Student: The target is a TIGR01244 family phosphatase from Phyllobacteriaceae: MDIKYIAADVAVCGQISQADIAALRAQGFKSLICNRPDGESADQVDAEDIRSVAVAAGLEFRFIPVSPATGITPDNLQNTIDALEELPRPIFAYCRSGARSANLYQAAVMRGARP

The starting antibody Fv, numbered sequentially along its heavy (H:) and light (L:) chains, is: VH: DVQLQESGPSLVKPSQTLSLTCSVTGDSKRRRVLSWIRKFPGNRLEYMGYVLFYGITNYNPSLKSRISITRDTSKNQYYLDLNSVTTEDTATYYCANGIGEYWGQGTLVTVSA VL: DIVLTQSPATLSVTPGNSVSLSCRASQSVSFFLHWYQQKSHESPRLLIKFAYILESGIPSRFSGSGSGTDFTLSINSVETEDFGMYFCQQDNLFPFTFGGGTKLEIK

In silico complex, binder last:
């Protein structure tokens, strides 16, 4: 995993697998956000399969997909603002490369989200 | 449960600096974007500028050479300085958090000789 | 600067009737358009964010629609506490700007 911190307690990354959850917990992450819609590539682990393992490991999970076709929308932006307010920190967000996760974070913070 | 309150003088003389404080209380949301907005006589609203959590500011170009927005994170206070005021700066000044989920009560500042 | 034009300037309504308030932007603001209510001697109150998302605690008789340049605030069955000023505001392009407002008053 190539984890990039975009704030003191918020990090982004590309696609992960179930095997990565133990390492994320060991690094102190309390919450995961999946920003990748299911089915973007053949080797992609579906969001629900990640959620299942993350919740079993005691992590909070949010699915807030950002489609490459539609990008940031009122709904996924508002859901991100809510997640940044509500989720225990540190937060780990992922998509294919981490770029959509980072862009959505910046849009939310610019509009009053907790950084 | 977030509360914002503006404080400062209600009367400022032309050519002086208008200095206002926004005090934020109530929760851990204190690190959000903080904005200054003013309302002129006649109901016209002007967005003056903002400061981000990391201290990055952005100022309305109409005010660029006169405006400064600063903060003291230890006191959870934000400051507006507007230099070289004229009677045209008479307005009610507000601080607001985020996109305006929370606003201060507003403070009327009159610029008069 | 993006100019937001609100119409009508004044709207007179009998309580119980429904109204729509218009906000038109001089260029696209995507969905980055918000609606505020301001009553006499009060601070603005956020009603609708991101064109159509209802702010927590705001009655469901308020709704927003539109994207790009044409936006509408609708109030279904106006109540007496709804009278006051309504402003739209964009945060798509800095400097952020407000509309001139619509005064909603009793007929």
């Amino acid at each position: 995993m190539d984890i990039k911190y975009i704030a003191a307690d918020v990090a982004v990354c590309g696609q992960i697998s179930q095997a990565d959850i133990a390492a994320l917990r060991a690094q102190g992450f309390k919450s995961l956000i999946c920003n990748r819609p299911d089915g973007e590539s053949a080797d992609q682990v579906d969001a629900e399969d990640i959620r299942s393992v993350a919740v079993a490991a005691g992590l909070e999970f949010r699915f807030i997909p950002v489609s490459p076709a539609t990008g940031i929308t009122p709904d996924n932006l508002q859901n991100t603002i809510d997640a940044l307010e509500e989720l225990p920190r540190p937060i780990f967000a992922y998509c294919r490369s981490g770029a959509r996760s980072a862009n959505l974070y910046q849009a939310a913070v610019m509009r009053g989200a907790r950084p | 449960d977030v509360q914002l309150q503006e404080s400062g003088p209600s009367l400022v003389k032309p050519s002086q600096t208008l200095s206002l404080t926004c005090s934020v209380t109530g929760d851990s949301k204190r690190r959000r974007v903080l904005s200054w907005i003013r309302k002129f006589p006649g109901n016209r609203l002007e967005y003056m500028g903002y400061v981000l959590f990391y201290g990055i500011t952005n100022y309305n170009p109409s005010l660029k050479s006169r405006i400064s927005i600063t903060r003291d994170t230890s006191k959870n206070q934000y400051y507006l300085d507007l230099n070289s005021v004229t009677t045209e700066d008479t307005a009610t000044y507000y601080c607001a958090n985020g996109i305006g989920e929370y606003w201060g009560q507003g403070t009327l500042v009159t610029v008069s000789a | 600067d993006i100019v937001l034009t609100q119409s009508p300037a004044t709207l007179s309504v009998t309580p119980g009737n429904s109204v729509s308030l218009s906000c038109r932007a001089s260029q696209s603001v995507s969905f980055f358009l918000h609606w505020y209510q301001q009553k006499s001697h009060e601070s603005p109150r956020l009603l609708i964010k991101f064109a159509y998302i209802l702010e927590s605690g705001i009655p469901s008789r308020f709704s927003g629609s539109g994207s790009g340049t044409d936006f509408t605030l609708s109030i279904n069955s106006v109540e007496t506490e709804d009278f006051g000023m309504y402003f739209c505001q964009q945060d798509n392009l800095f400097p952020f700007t407000f509309g001139g407002g619509t005064k909603l008053e009793i007929k």

Tutor: All structures and binding outcomes here are computed predictions, not measurements.

Student: The first design combines L:p.Phe31Val and L:p.Asp91Val. L:Phe31 rests on target Ile72, Thr73, Pro74 and Leu77, while L:Asp91 forms a salt bridge and a backbone hydrogen bond with target Arg111. How does it compare with the starting parent?

Tutor: It is predicted to underperform badly, with no reliable docking. Valine offers neither the ring's breadth nor the aspartate's charge, so either loss could matter.

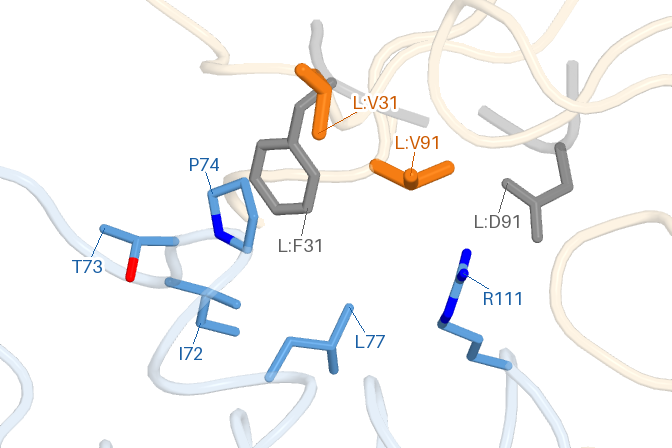
L:p.Phe31Val and L:p.Asp91Val near target Pro74, Leu77 and Arg111, with old side chains gray, new ones orange and target residues blue. Each close-up shows one of several predicted models, with close polar atoms joined by dashes; only those that persist from model to model count as bonds in the text.

Student: H:Arg32 pairs with target Glu85 and hydrogen-bonds to the target's Gly112 backbone; framework residue L:Lys49 hydrogen-bonds to target Gln78. Could H:p.Arg32Gly with L:p.Lys49Leu tighten the hold?

Tutor: No, the predicted hold is much looser, and the placement uncertain. Neither new side chain can hydrogen-bond, which may explain it.

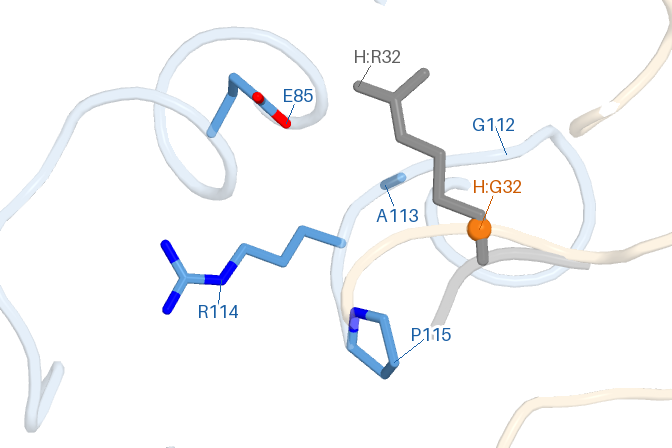
H:p.Arg32Gly overlaid on the parent's pose, near target Glu85 and Gly112.

Student: H:Gly98 only grazes target Arg111 and Gly112, and L:Asp91 pairs with that arginine. True or false: H:p.Gly98Tyr with L:p.Asp91Gln binds less tightly?

Tutor: True, far less in the prediction, which finds no dependable arrangement. Glutamine lacks the negative charge, and tyrosine may crowd the site.

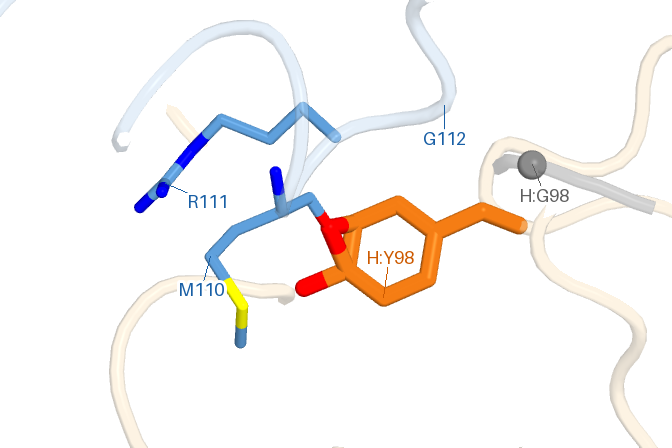
H:p.Gly98Tyr near target Met110, Arg111 and Gly112.

Student: H:Arg32 bridges to target Glu85, and L:Ile53 in CDR-L2 touches target Pro74. Does H:p.Arg32Tyr with L:p.Ile53Leu strengthen binding?

Tutor: Yes, predicted binding strengthens, and this becomes the parent. H:Tyr32 gives up the salt bridge but lies along the target's tail, Gly112 through Pro115. L:Leu53 keeps target Pro74 and adds Gln78. Broader packing plausibly outweighs an exposed charge pair, though neither substitution can take sole credit.

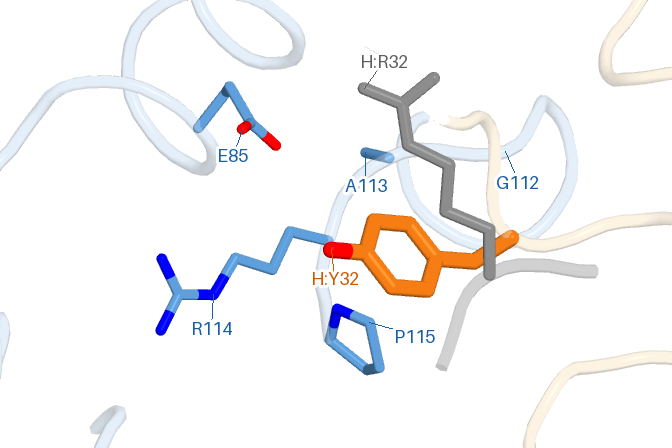
H:p.Arg32Tyr near target Glu85 and Gly112 through Pro115.

Student: With H:Tyr32 on that tail and L:Leu53 on target Pro74 and Gln78, do H:p.Tyr32Met and L:p.Leu53Met weaken or strengthen the association?

Tutor: They are predicted to weaken it greatly, leaving no trustworthy complex. Methionine is hydrophobic but flexible, and may replace a flat ring or a branched side chain poorly.

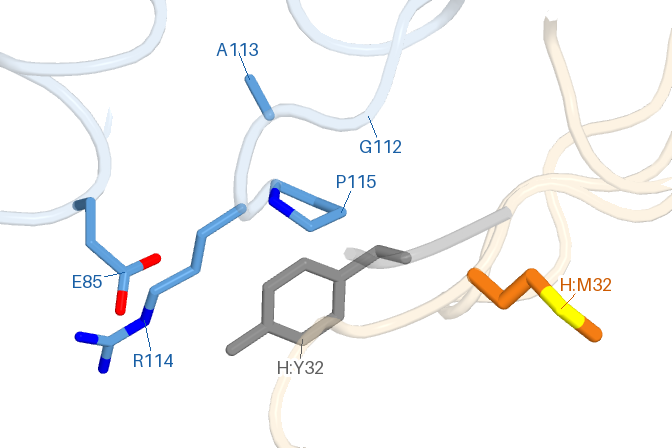
H:p.Tyr32Met near target Gly112 through Pro115.

Student: L:Phe31 covers target Ile72 through Pro74 and Leu77; L:Phe50 meets target Pro74, Leu77, Ile81 and Arg111. How do L:p.Phe31Ile and L:p.Phe50Ile change affinity?

Tutor: They probably lower it sharply, and no convincing pose emerges. This largely nonpolar patch seems to need more coverage than two isoleucines supply.

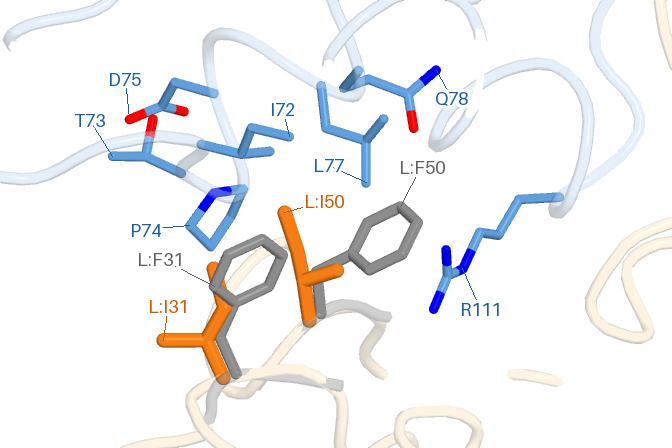
L:p.Phe31Ile and L:p.Phe50Ile overlaid on the parent's pose, near target Pro74, Leu77 and Arg111.

Student: In the parent, H:Val33 touches target Gly112, while L:Tyr52 rests on target Pro74 and hydrogen-bonds to Asp75. Evaluate H:p.Val33Lys with L:p.Tyr52Lys.

Tutor: It is predicted to outperform the parent, and replaces it. H:Lys33 keeps target Gly112 and adds a hydrogen bond to the target's Met110 backbone. Carbonyls near a helix end often welcome such a donor, which may help here. L:Lys52 retains target Pro74 but loses the bond to Asp75; its separate effect is unknown.

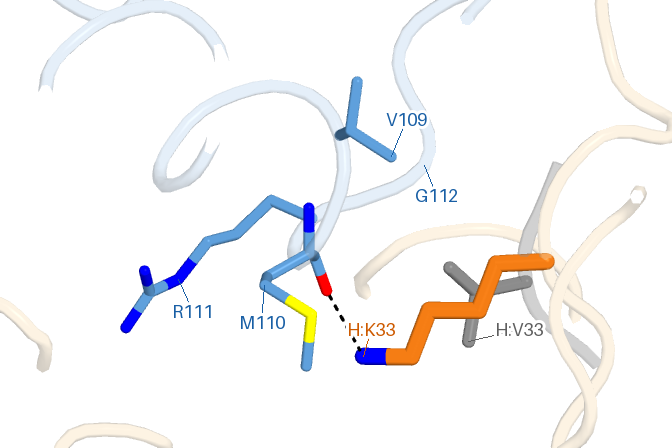
H:p.Val33Lys near target Val109 through Gly112.

Student: L:Phe32 and L:Phe50 both contact target Leu77 and Arg111, and L:Phe50 also reaches Pro74 and Ile81. Could L:p.Phe32Leu with L:p.Phe50Leu give a tighter hold?

Tutor: No, the modelled hold is far looser. L:Leu32 loses target Leu77, and L:Leu50 loses target Ile81 and Arg111. Leucine appears too small to span both helices, and lacks an aromatic face for the arginine.

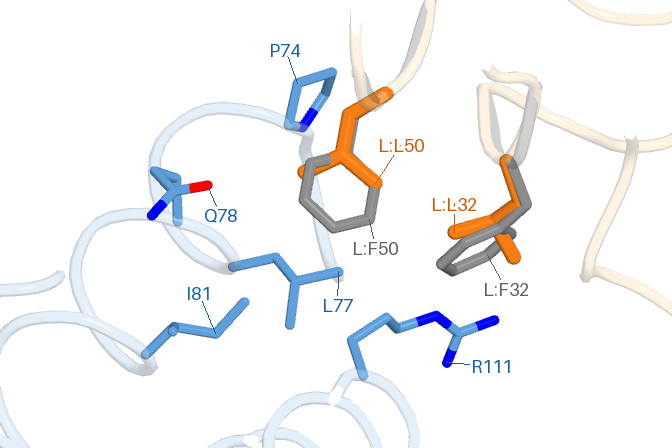
L:p.Phe32Leu and L:p.Phe50Leu near target Leu77, Ile81 and Arg111.

Student: H:Gly98 skims target Arg111 and Gly112; L:Phe31 covers target Ile72 through Pro74 and Leu77. True or false: H:p.Gly98Ser with L:p.Phe31Pro binds less tightly?

Tutor: True, predicted binding is much weaker. L:Pro31 keeps only target Ile72, and H:Ser98 makes no lasting contact. The binder shifts, bringing H:Arg31 and H:Tyr54 to target Glu85 while H:Tyr32 loses part of the tail. The new polar bonds apparently cannot repay the lost packing.

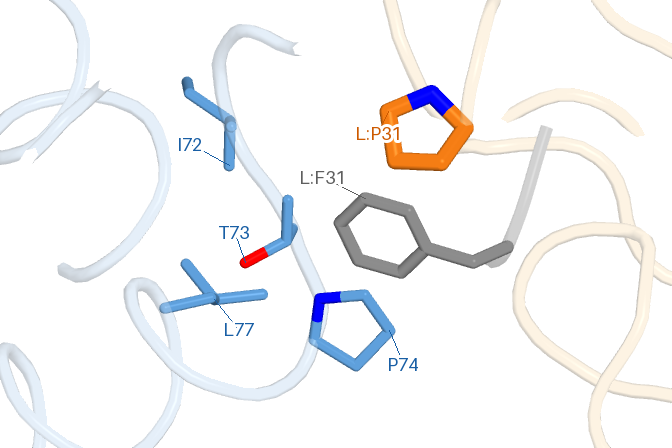
L:p.Phe31Pro near target Ile72, Thr73, Pro74 and Leu77.

Student: H:Lys29 leans on target Glu85, and L:Leu53 on target Pro74 and Gln78. Does H:p.Lys29Thr with L:p.Leu53Gln strengthen binding?

Tutor: No, computed binding gets much weaker. H:Thr29 still touches target Glu85, but L:Gln53 hardly reaches the target. L:Phe50 and L:Lys52 lose target Pro74, and H:Tyr50 loses target Met110. A polar residue may unsettle the nonpolar cluster around the proline.

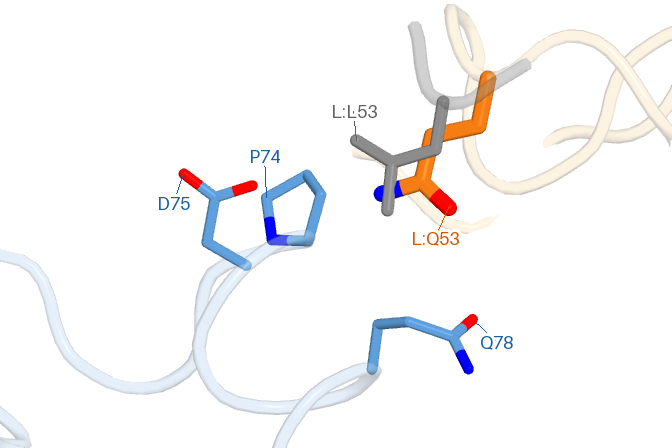
L:p.Leu53Gln near target Pro74, Asp75 and Gln78.

Student: H:Leu52 brushes target Val109 and Met110, as H:Gly98 does target Arg111 and Gly112. Do H:p.Leu52Val and H:p.Gly98Leu weaken or strengthen the association?

Tutor: The prediction is a severe weakening, without a settled pose. Such faint contacts explain little, but CDR-H3 may need glycine's small size or flexibility.

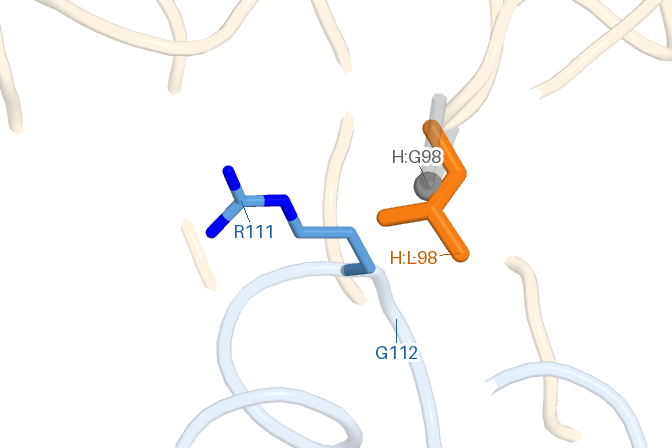
H:p.Gly98Leu near target Arg111 and Gly112.

Student: L:Lys49 bonds to target Gln78, and L:Phe50 spans target Pro74, Leu77, Ile81 and Arg111. How do L:p.Lys49Leu and L:p.Phe50Met change affinity?

Tutor: They probably lower it greatly, and the docking is unreliable. Removing a hydrogen-bond donor and its neighboring ring likely undermines the grip on that helix.

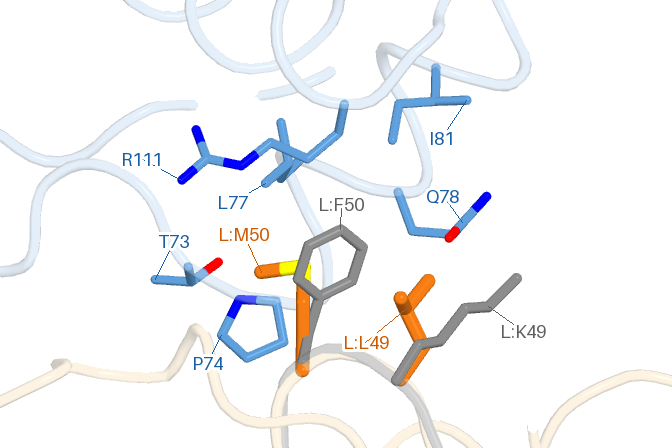
L:p.Lys49Leu and L:p.Phe50Met overlaid on the parent's pose, near target Gln78, Ile81 and Arg111.

Student: H:Phe53 sits against target Pro115, and L:Lys49 bonds to target Gln78. Evaluate H:p.Phe53Ile with L:p.Lys49Glu.

Tutor: It is expected to fall far short of the parent, with no credible placement. Glutamate reverses the lysine's charge, and isoleucine lacks the flat face that suits proline; either could be responsible.

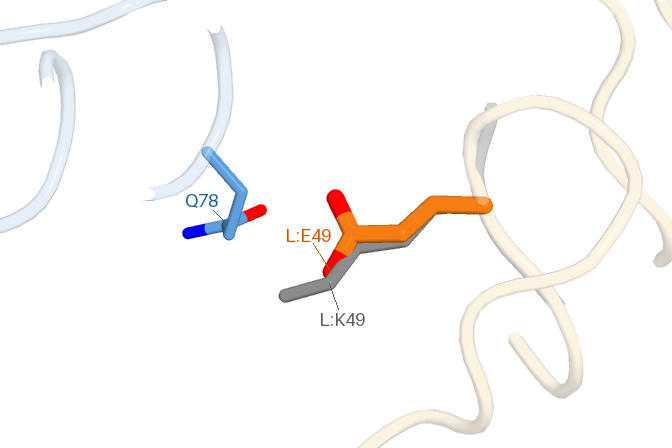
L:p.Lys49Glu overlaid on the parent's pose, near target Gln78.

Student: H:Tyr50 contacts target Met110, and L:Leu53 contacts target Pro74 and Gln78. Could H:p.Tyr50Trp with L:p.Leu53Ile tighten the hold?

Tutor: No, it is predicted to loosen greatly. Both new residues keep the same partners, so the contacts do not explain it. Tryptophan's bulk or isoleucine's branching might fit less well.

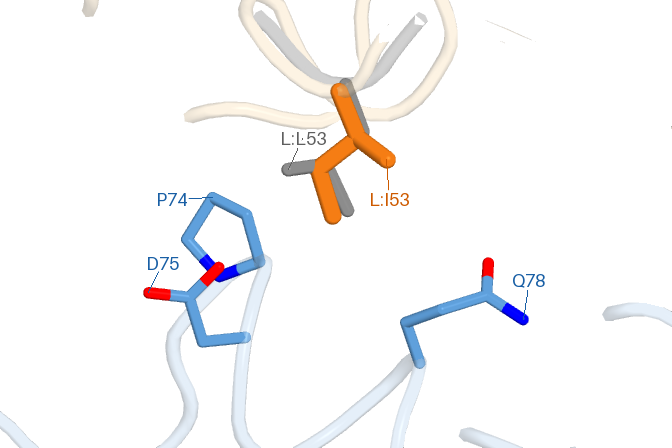
L:p.Leu53Ile near target Pro74, Asp75 and Gln78.

Student: H:Ile99 presses against target Arg111, which L:Asp91 holds by a salt bridge and a backbone hydrogen bond. True or false: H:p.Ile99Arg with L:p.Asp91Glu binds less tightly?

Tutor: True, by a wide predicted margin, and no pose is convincing. The new arginine may repel the target's, while glutamate keeps the charge but may overreach.

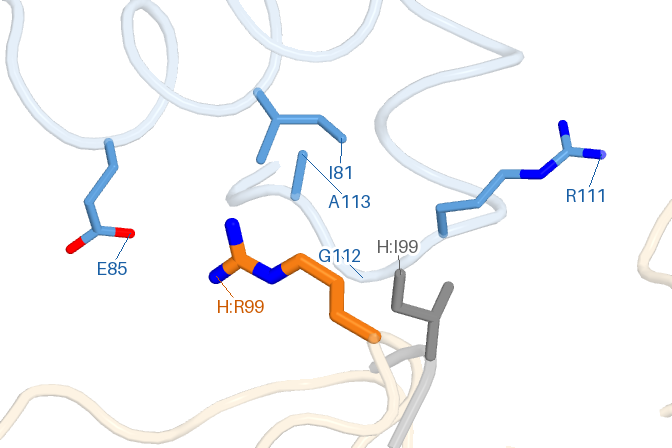
H:p.Ile99Arg overlaid on the parent's pose, near target Glu85 and Arg111.

Student: H:Arg31 has no consistent target contact, and H:Phe53 rests on target Pro115. Does H:p.Arg31Ser with H:p.Phe53Tyr strengthen binding?

Tutor: Yes, modelled binding strengthens, and both substitutions are kept. H:Tyr53 stays on target Pro115, and H:Ser31 remains unengaged. H:Lys29 leaves target Glu85 and H:Lys33 leaves target Gly112, while H:Arg30 pairs with Glu85 and H:Tyr54 touches Pro115. The loops may settle better, but the substituted residues' own contacts do not explain the gain.

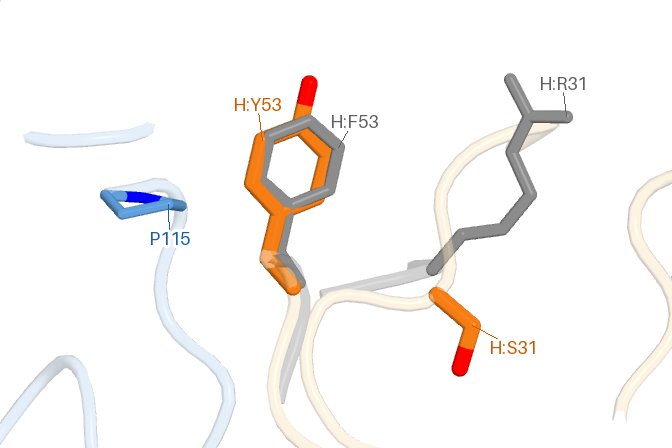
H:p.Arg31Ser and H:p.Phe53Tyr, with target Pro115.

Student: Which design is best overall?

Tutor: This last one, with a confidently modelled interface and far better predicted binding than the start. It carries H:p.Arg31Ser, H:p.Arg32Tyr, H:p.Val33Lys, H:p.Phe53Tyr, L:p.Tyr52Lys and L:p.Ile53Leu.

Its sequence is: VH: DVQLQESGPSLVKPSQTLSLTCSVTGDSKRSYKLSWIRKFPGNRLEYMGYVLYYGITNYNPSLKSRISITRDTSKNQYYLDLNSVTTEDTATYYCANGIGEYWGQGTLVTVSA VL: DIVLTQSPATLSVTPGNSVSLSCRASQSVSFFLHWYQQKSHESPRLLIKFAKLLESGIPSRFSGSGSGTDFTLSINSVETEDFGMYFCQQDNLFPFTFGGGTKLEIK

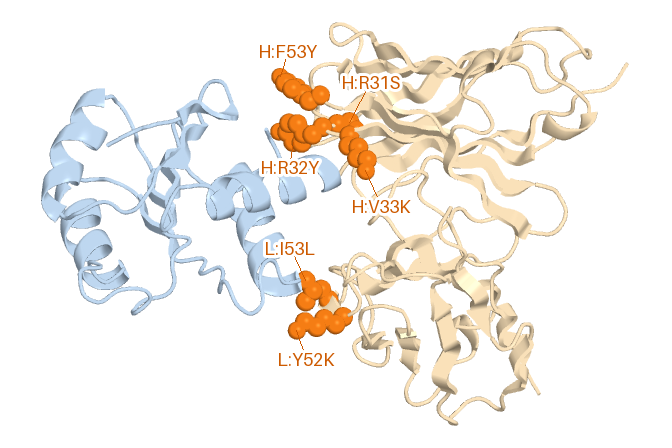
The whole final complex, with the target pale blue, the binder pale orange and side chains that differ from the start as orange spheres.

Student: What does this target want from a binder?

Tutor: The substitutions came in pairs, so individual preferences are inferences. The predictions favor enclosing target Arg111 with a short acidic side chain at L:91 and nonpolar support from H:Ile99, L:Phe32 and L:Phe50. The patch around target Pro74, Leu77 and Ile81 suits phenylalanines at L:31 and L:50, with L:Leu53 alongside and L:Lys49 bonding to target Gln78.

On the heavy chain, they favor tyrosines at H:32, H:53 and H:54 against the tail ending at target Pro115. At target Met110, they favor H:Tyr50 for packing and H:Lys33 as a donor to the backbone.

They argue against trading the interface rings for aliphatic side chains, replacing L:Asp91 or L:Lys49, enlarging H:Gly98 or H:Tyr50, making L:53 polar, or putting a positive charge at H:99 beside target Arg111.